# Editing a minibinder against a GerMN domain-containing protein

The target is a GerMN domain-containing protein from Actinomycetes: MSARWVRATAVALALAAGALTSGCGVGPSGVEDGGEAPTGLAGGPTLYFVDDGGRLRPDTRDTGRLGTVLGAIQLLMADVDPTEAGLHSEIPPTTTRTVVEDAGDYVTIYLPLRSAEISPVGMDQIICTAAAVVAASGRGVADVAIAVRPTHGDVVTRPCPVVG

The starting binder has 68 residues: QRERERQRERNYQEALRVIQENADEDDEEFSFENQLRWFMAFMGLPPSEVARNAERYDSFADFIAAFQ

Backbone model:
Amino acid sequence: MSARWVRATAVALALAAGALTSGCGVGPSGVEDGGEAPTGLAGGPTLYFVDDGGRLRPDTRDTGRLGTVLGAIQLLMADVDPTEAGLHSEIPPTTTRTVVEDAGDYVTIYLPLRSAEISPVGMDQIICTAAAVVAASGRGVADVAIAVRPTHGDVVTRPCPVVG
Amino acid sequence: QRERERQRERNYQEALRVIQENADEDDEEFSFENQLRWFMAFMGLPPSEVARNAERYDSFADFIAAFQ
Repeated sequence: MSARWVRATAVALALAAGALTSGCGVGPSGVEDGGEAPTGLAGGPTLYFVDDGGRLRPDTRDTGRLGTVLGAIQLLMADVDPTEAGLHSEIPPTTTRTVVEDAGDYVTIYLPLRSAEISPVGMDQIICTAAAVVAASGRGVADVAIAVRPTHGDVVTRPCPVVG
Repeated sequence: QRERERQRERNYQEALRVIQENADEDDEEFSFENQLRWFMAFMGLPPSEVARNAERYDSFADFIAAFQ
């Protein structure tokens, strides 16, 4: 009874052919075509919004400089209209400003909401927006703890699922 | 200097508003220690002040009555 091992031989040949065509078909032209000089591109924070599939999507603002974690969170929470269609925020609007304590290796975001008022993905919008500033500032994201402190409920200290 | 004093006053009033809006009659959910954390954050005061004042005062109202 030898029928089962014959199928394994055909799989090996397919892998070899795939590798050769991939190597020949991909030039550096796509990356180099996107390699425009940083002319007219001033740095700015990357804000995270949510698409219709519930996934976090970056929205980099052209503010002229990266700024602080506080500045990025203020933009995220004040700007409920993302620049691209099909994105939304799950962070409810607030009348009170956010405060951020940035101690270098520990960042605490004082969120003027109860934990029950914000969805898990809304919380991830905040965490990831802060993490993006940390990463772009040259700090190792794994070396900086990011905590979100609501008025009620537990402090959230999970890593950003999409940054770092 | 005068602008700095106005900013401190705005931060103070905003901190009080946040704490009062979130402190209901069963303050267990928004503890005195957490009210101090929020106050110190809004005022730009060091986190070490939270533990010090939590030991010195019995409530946020007592703390605020003594705060200048």

The target site combines strand residues, including Val99, Tyr110 and Arg149, with loop residues such as Thr96, Arg97, Pro112, Arg114, Thr151 and His152. The binder's first helix sets Glu14 against target Arg97, Val18 against Thr96, and Asn22 against Thr151 and His152. A loop follows with Glu29 and Phe30, and the second helix presents Asn34, Arg37, Trp38, Ala41 and Phe42.

All structures and effects on binding described here are computed by a prediction model, not measured in a laboratory. Each trial is compared with the baseline, the best design so far.

## Trial 1: Phe42Asp

Phe42Asp is predicted to destabilize the complex greatly. The binder's phenylalanine rests against target Thr96, Arg97 and Val99, whereas the variant cannot be placed reliably. Aspartate probably leaves this patch uncovered and brings a charge that is costly to bury.

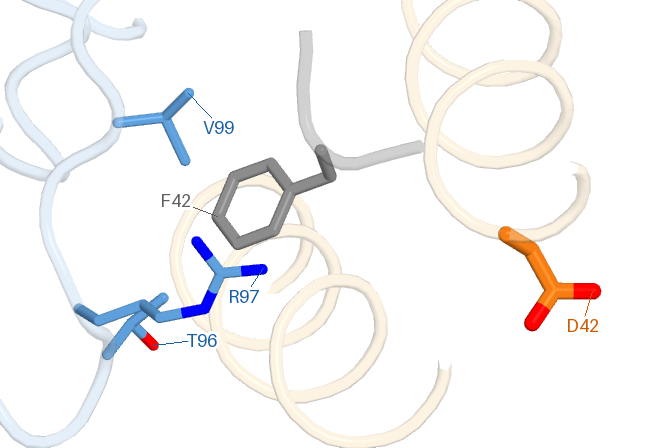
Phe42Asp on the earlier pose beside target Thr96, Arg97 and Val99, with the old side chain gray, the new one orange and target residues blue. The close-ups each come from a single predicted structure, whose polar contacts are dashed; the discussion ignores those that don't recur across predictions.

## Trial 2: Glu14Gln/Val18Phe/Ala41Leu

With Glu14Gln/Val18Phe/Ala41Leu, the design ranks far worse, and its position on the target becomes uncertain. Glutamine cannot keep the salt bridge to target Arg97, and the larger side chains at 18 and 41 may crowd target Thr96 and Tyr110. Any of the three could be responsible.

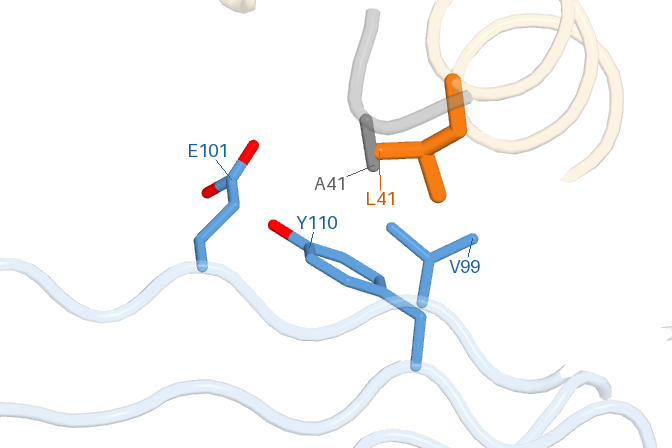
Ala41Leu with target Val99, Glu101 and Tyr110.

## Trial 3: Arg37Lys/Ala41Gly/Phe42Tyr

Arg37Lys/Ala41Gly/Phe42Tyr is far less likely to bind, by the model, and yields no dependable pose. Lysine retains the positive charge that lay near target Arg149, and tyrosine adds a hydroxyl to the ring. Glycine removes the methyl group touching target Tyr110 and may loosen the helix, but these effects cannot be separated here.

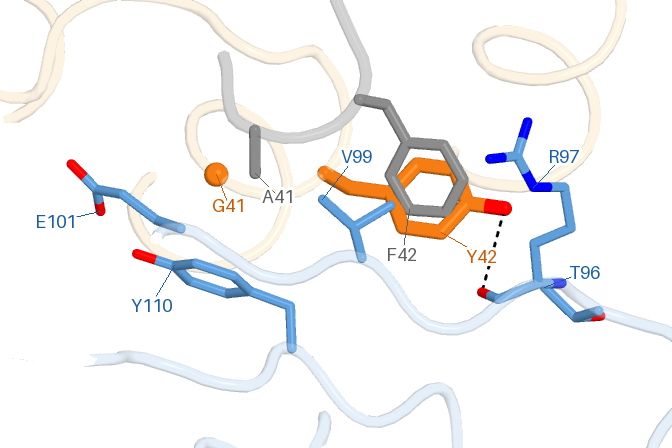
Phe42Tyr and Ala41Gly with target Arg97, Val99 and Tyr110.

## Trial 4: Glu21Gln

Glu21Gln ranks about the same and is not kept. Both side chains only graze target Thr96, so this first-helix charge seems to matter little in the present pose. Binder Asn34 loses its hydrogen bond to the target's Thr151 backbone without evident cost.

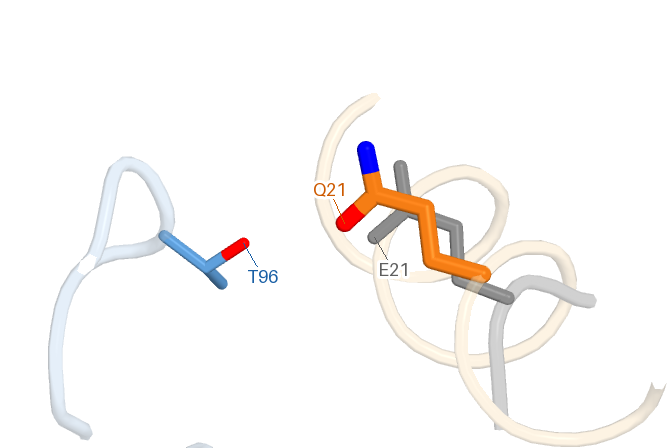
Glu21Gln beside target Thr96.

## Trial 5: Glu25Asp/Glu29Asp/Ala54Gln

Glu25Asp/Glu29Asp/Ala54Gln leaves the ranking essentially unchanged, and the baseline stands. In a shifted pose, binder Asp25 gains a salt bridge to target Arg114, while the shorter Asp29 nearly loses touch with His152. Gain and loss may cancel. Position 54, in the third helix, has no consistent target contact.

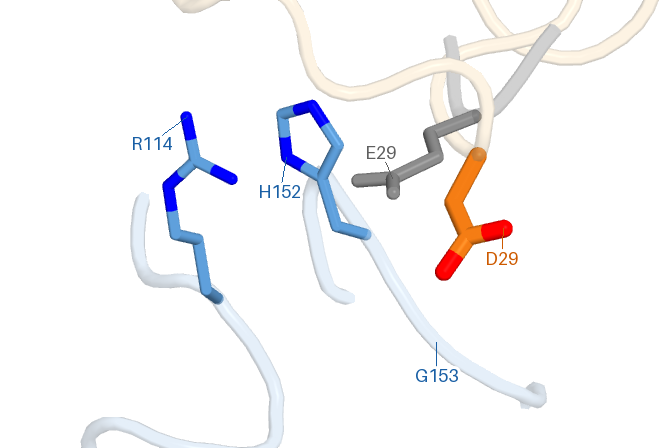
Glu29Asp with target Arg114, His152 and Gly153.

## Trial 6: Phe42His

The modelled interface deteriorates with Phe42His, and no convincing pose remains. Histidine keeps a ring but is smaller and more polar, which probably makes it a poorer partner for target Val99 and the nonpolar parts of Thr96 and Arg97.

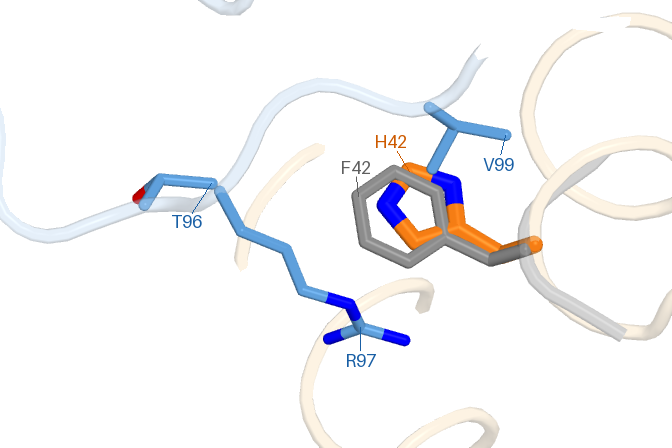
Phe42His with target Thr96, Arg97 and Val99.

## Trial 7: Glu14Asp

Glu14Asp is predicted to stabilize the complex greatly and becomes the baseline. Aspartate keeps the salt bridge to target Arg97 but gives up glutamate's packing and backbone hydrogen bond there. The binder shifts: its Glu21 gains a hydrogen bond to target Thr95, and its Asn34 loses one to the Thr151 backbone. A side chain shorter by one methylene may let the helix sit better, although the contacts alone do not explain so large a gain.

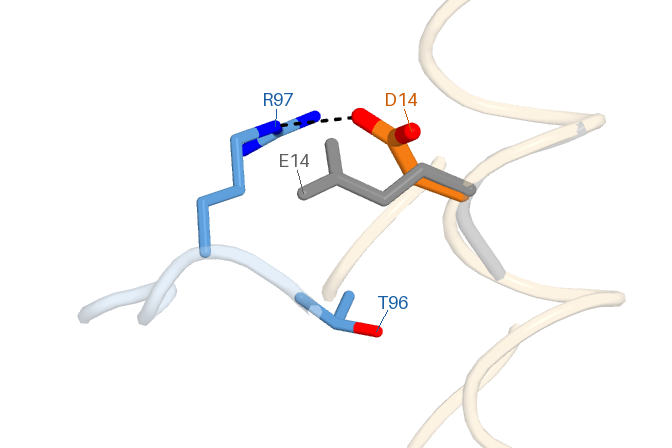
Glu14Asp beside target Thr96 and Arg97, with the old binder laid onto the new pose.

## Trial 8: Asn34Trp

Asn34Trp ranks far worse. The baseline's asparagine only brushes target Arg149. Tryptophan makes a hydrogen bond to the target's Thr151 backbone, but the pose moves and binder Asp24 loses its salt bridge to Arg114. Accommodating the bulky ring seems to cost more than the new bond returns.

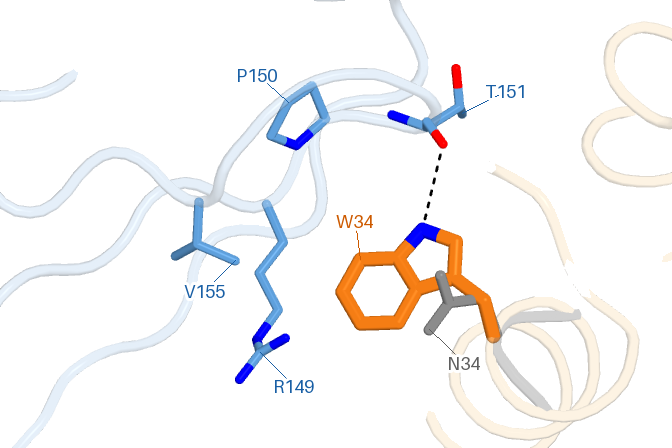
Asn34Trp near target Arg149 and Thr151, with the old binder laid onto the new pose.

## Trial 9: Val18Phe/Trp38Tyr/Asn53Phe

By the model, Val18Phe/Trp38Tyr/Asn53Phe is much less likely to bind, and its placement is uncertain. Binder Trp38 spans target Tyr110, Leu111, Pro112, Pro150 and Thr151, a surface that tyrosine may be too small to cover. Crowding of target Thr96 by Phe18 is also possible, while Asn53 has no regular contact to lose.

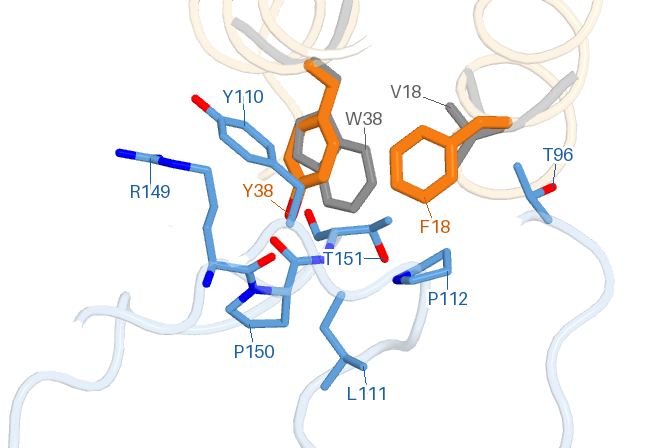
Trp38Tyr and Val18Phe on the earlier pose, with target Thr96, Tyr110, Pro112 and Thr151.

## Trial 10: Asp26Pro/Glu29Asp/Phe42Tyr

Asp26Pro/Glu29Asp/Phe42Tyr ranks about level with the baseline and is not adopted. Binder Tyr42 preserves the ring's packing and adds a hydrogen bond to the target's Arg97 backbone, so tyrosine can fit here. Asp29 retains the contacts with target His152 and Gly153, and Pro26 makes no steady ones. As the pose shifts, binder Asp27 loses a hydrogen bond to His152, perhaps offsetting the gain.

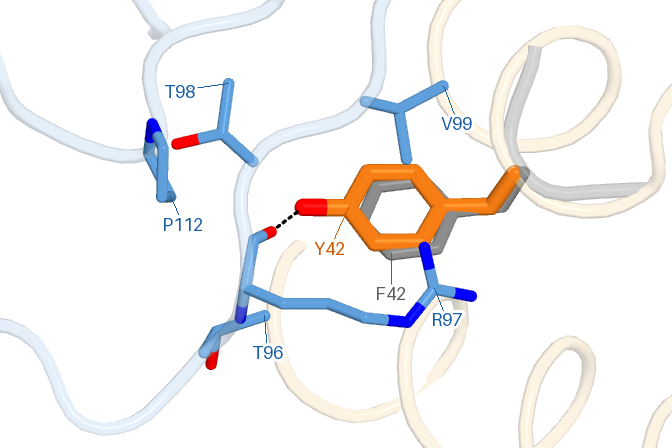
Phe42Tyr with target Thr96, Arg97 and Val99.

## Trial 11: Arg4Leu

Arg4Leu makes no appreciable difference to the ranking and is left behind. The pose shifts, but neither side chain, near the start of the binder's first helix, engages the target consistently.

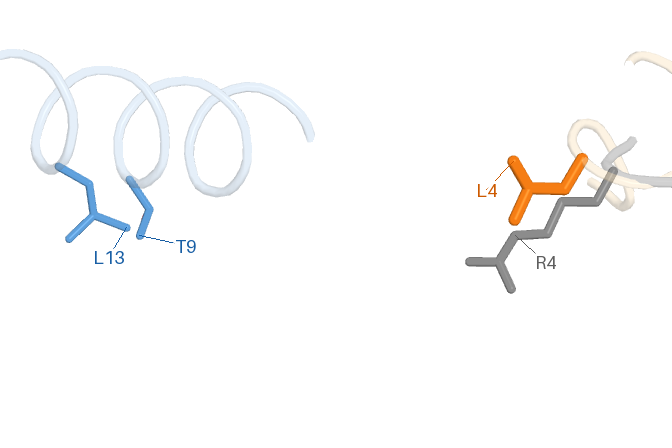
Arg4Leu with target Thr9 and Leu13.

## Trial 12: Trp38Leu

With Trp38Leu, the modelled interface deteriorates sharply and the binder has no reliable pose. This single edit isolates the tryptophan. Leucine is also hydrophobic, so what matters is probably the broad indole ring, which reaches from target Tyr110 and Pro112 across to Pro150 and Thr151.

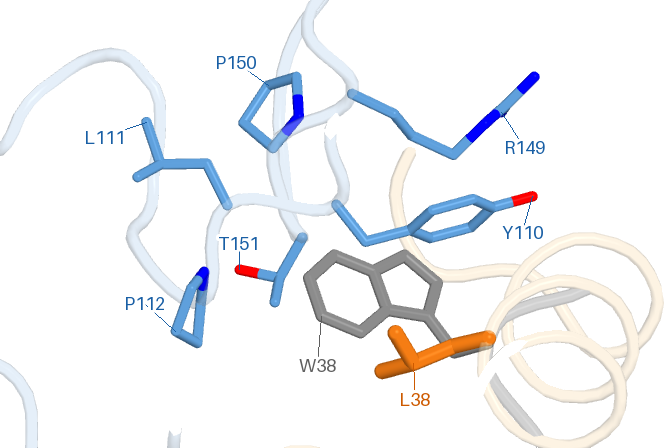
Trp38Leu on the earlier pose, with target Tyr110, Pro112, Pro150 and Thr151.

## Trial 13: Asn22Ala/Glu29Asp/Phe42Tyr

The modelled interface improves with Asn22Ala/Glu29Asp/Phe42Tyr, and all three edits enter the baseline. Tyr42 again bonds to the target's Arg97 backbone. Ala22 gives up a hydrogen bond to target Thr151 and packing against His152, yet still touches Thr151 and bonds to His152 through its own backbone. Asp29 only skims His152.

In the shifted pose, binder Asp14 meets target Thr96, Val18 reaches Pro112, Glu25 replaces Asp24 as the partner of Arg114, and Asp27 loses its bond to His152. The small alanine may allow this resettling, but trial 10 also differs at position 26, so the credit remains uncertain.

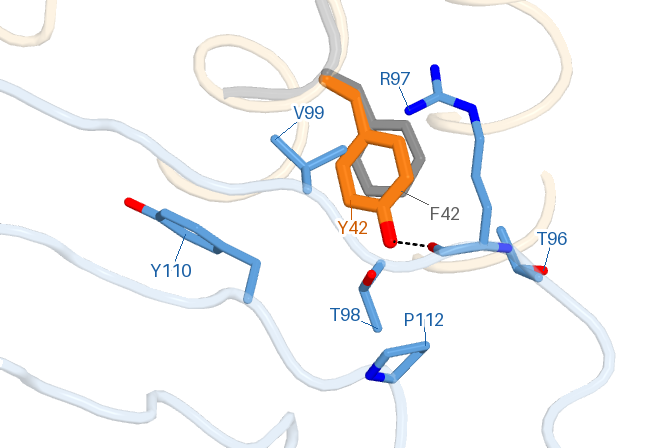
Phe42Tyr with target Thr96, Arg97, Val99 and Tyr110.

## Trial 14: Asp26Pro/Arg37Met/Tyr42Val

Asp26Pro/Arg37Met/Tyr42Val is predicted to destabilize the complex severely, leaving the pose unresolved. Proline replaces a marginal loop contact, and methionine removes a like charge near target Arg149. Valine can reproduce neither tyrosine's reach nor its hydrogen bond, a plausible cause that this combination does not isolate.

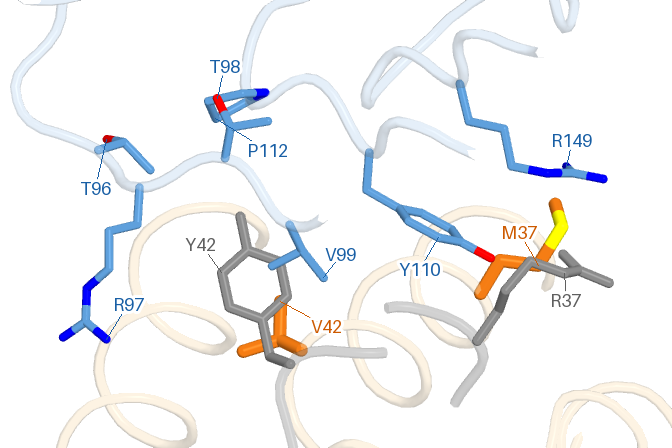
Tyr42Val and Arg37Met with target Arg97, Val99, Tyr110 and Arg149.

## Trial 15: Asp26Pro

Asp26Pro alone makes the design more likely to bind, by the model, and is carried forward. Aspartate hardly reaches target His152, and proline has no lasting target contact. Elsewhere, binder Glu28 settles against His152 and Tyr42 loses its packing against Arg97. Proline restricts the backbone and may hold the loop in a useful shape, though trials 10 and 14 show that it does not assure a gain alongside other edits.

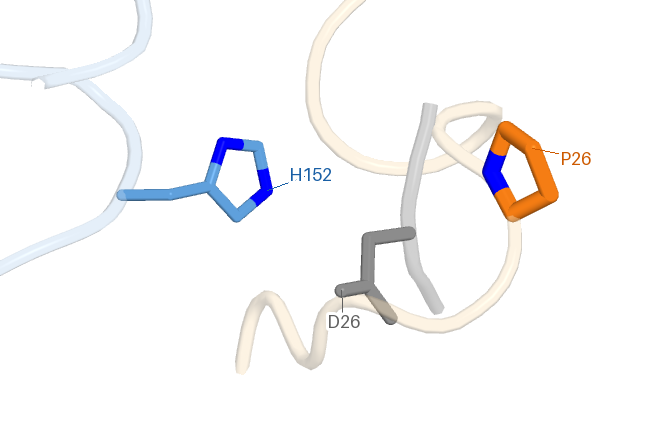
Asp26Pro near target His152.

## Trial 16: Glu25Leu/Trp38Ile/Pro47Asn

Glu25Leu/Trp38Ile/Pro47Asn ranks far worse and cannot be positioned with confidence. The edits remove the acid paired with target Arg114, the broad indole, and a proline that grazes target Glu101. Trial 12 makes loss of the indole a likely contributor.

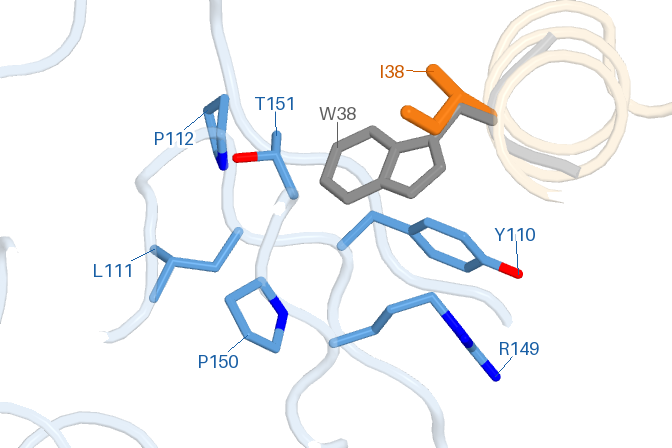
Trp38Ile on the earlier pose, with target Tyr110, Pro112 and Thr151.

## Trial 17: Glu21Thr/Trp38Tyr/Tyr42Thr

The model finds Glu21Thr/Trp38Tyr/Tyr42Thr far less likely to bind and offers no trustworthy pose. Two aromatic contacts on the binder's second helix shrink at once, and Thr21 may be too short to keep the hydrogen bond to target Thr95. Their separate costs are unknown.

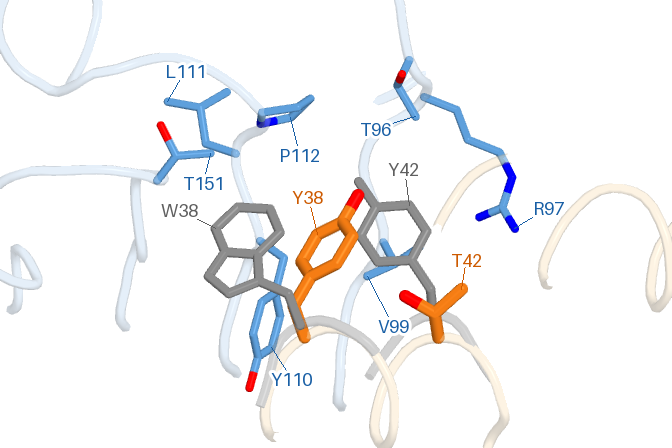
Trp38Tyr and Tyr42Thr on the earlier pose, with target Arg97, Val99, Tyr110 and Pro112.

## Trial 18: Phe30Asn

Phe30Asn ranks worse and is not kept. The loop phenylalanine lies against target Thr151 and His152, whereas asparagine scarcely reaches His152. Binder Asp29 gains contacts with His152 and the Gly153 backbone, but Val18 leaves target Pro112 and Glu28 leaves His152. The ring probably helps seat both the loop and the neighboring helix.

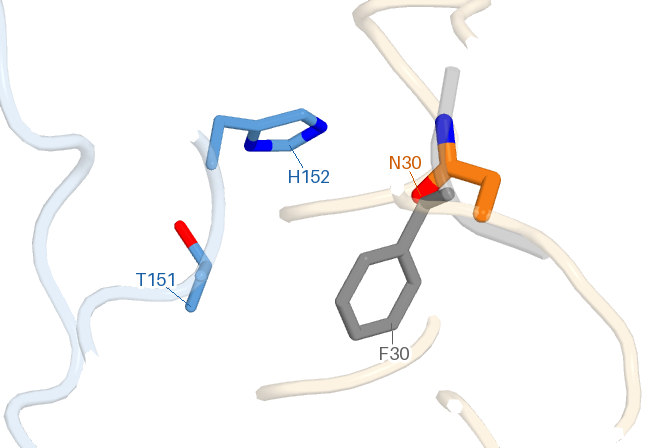
Phe30Asn with target Thr151 and His152.

## The resulting design: Glu14Asp/Asn22Ala/Asp26Pro/Glu29Asp/Phe42Tyr

The best design, from trial 15, ranks far better than the start and has a confidently predicted interface.

Its sequence is: QRERERQRERNYQDALRVIQEAADEPDEDFSFENQLRWFMAYMGLPPSEVARNAERYDSFADFIAAFQ

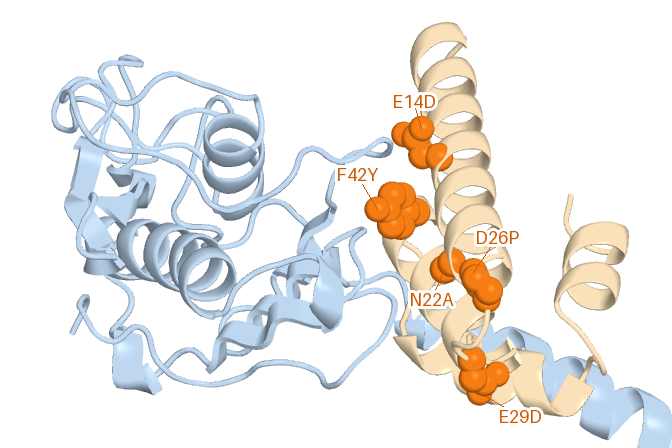
The final complex, with the target pale blue, the binder pale orange and the changed side chains as orange spheres.

## What this target wants from a binder

The predictions favor an aromatic core on the binder: Trp38 spanning target Tyr110, Pro112 and Thr151, tyrosine or phenylalanine at 42 over Thr96 and Val99, and Phe30 against Thr151 and His152. Compact Val18, Ala22 and Ala41 surround this core in the best design, although none is tested alone.

At the rim, the model prefers aspartate to glutamate at binder position 14, facing target Arg97, and proline at 26 in the final loop. Binder Glu21 bonds to target Thr95, while Glu25 and Glu28 pair with Arg114. The predictions argue against shrinking Trp38, placing smaller polar residues at 30 or 42, and introducing tryptophan at 34.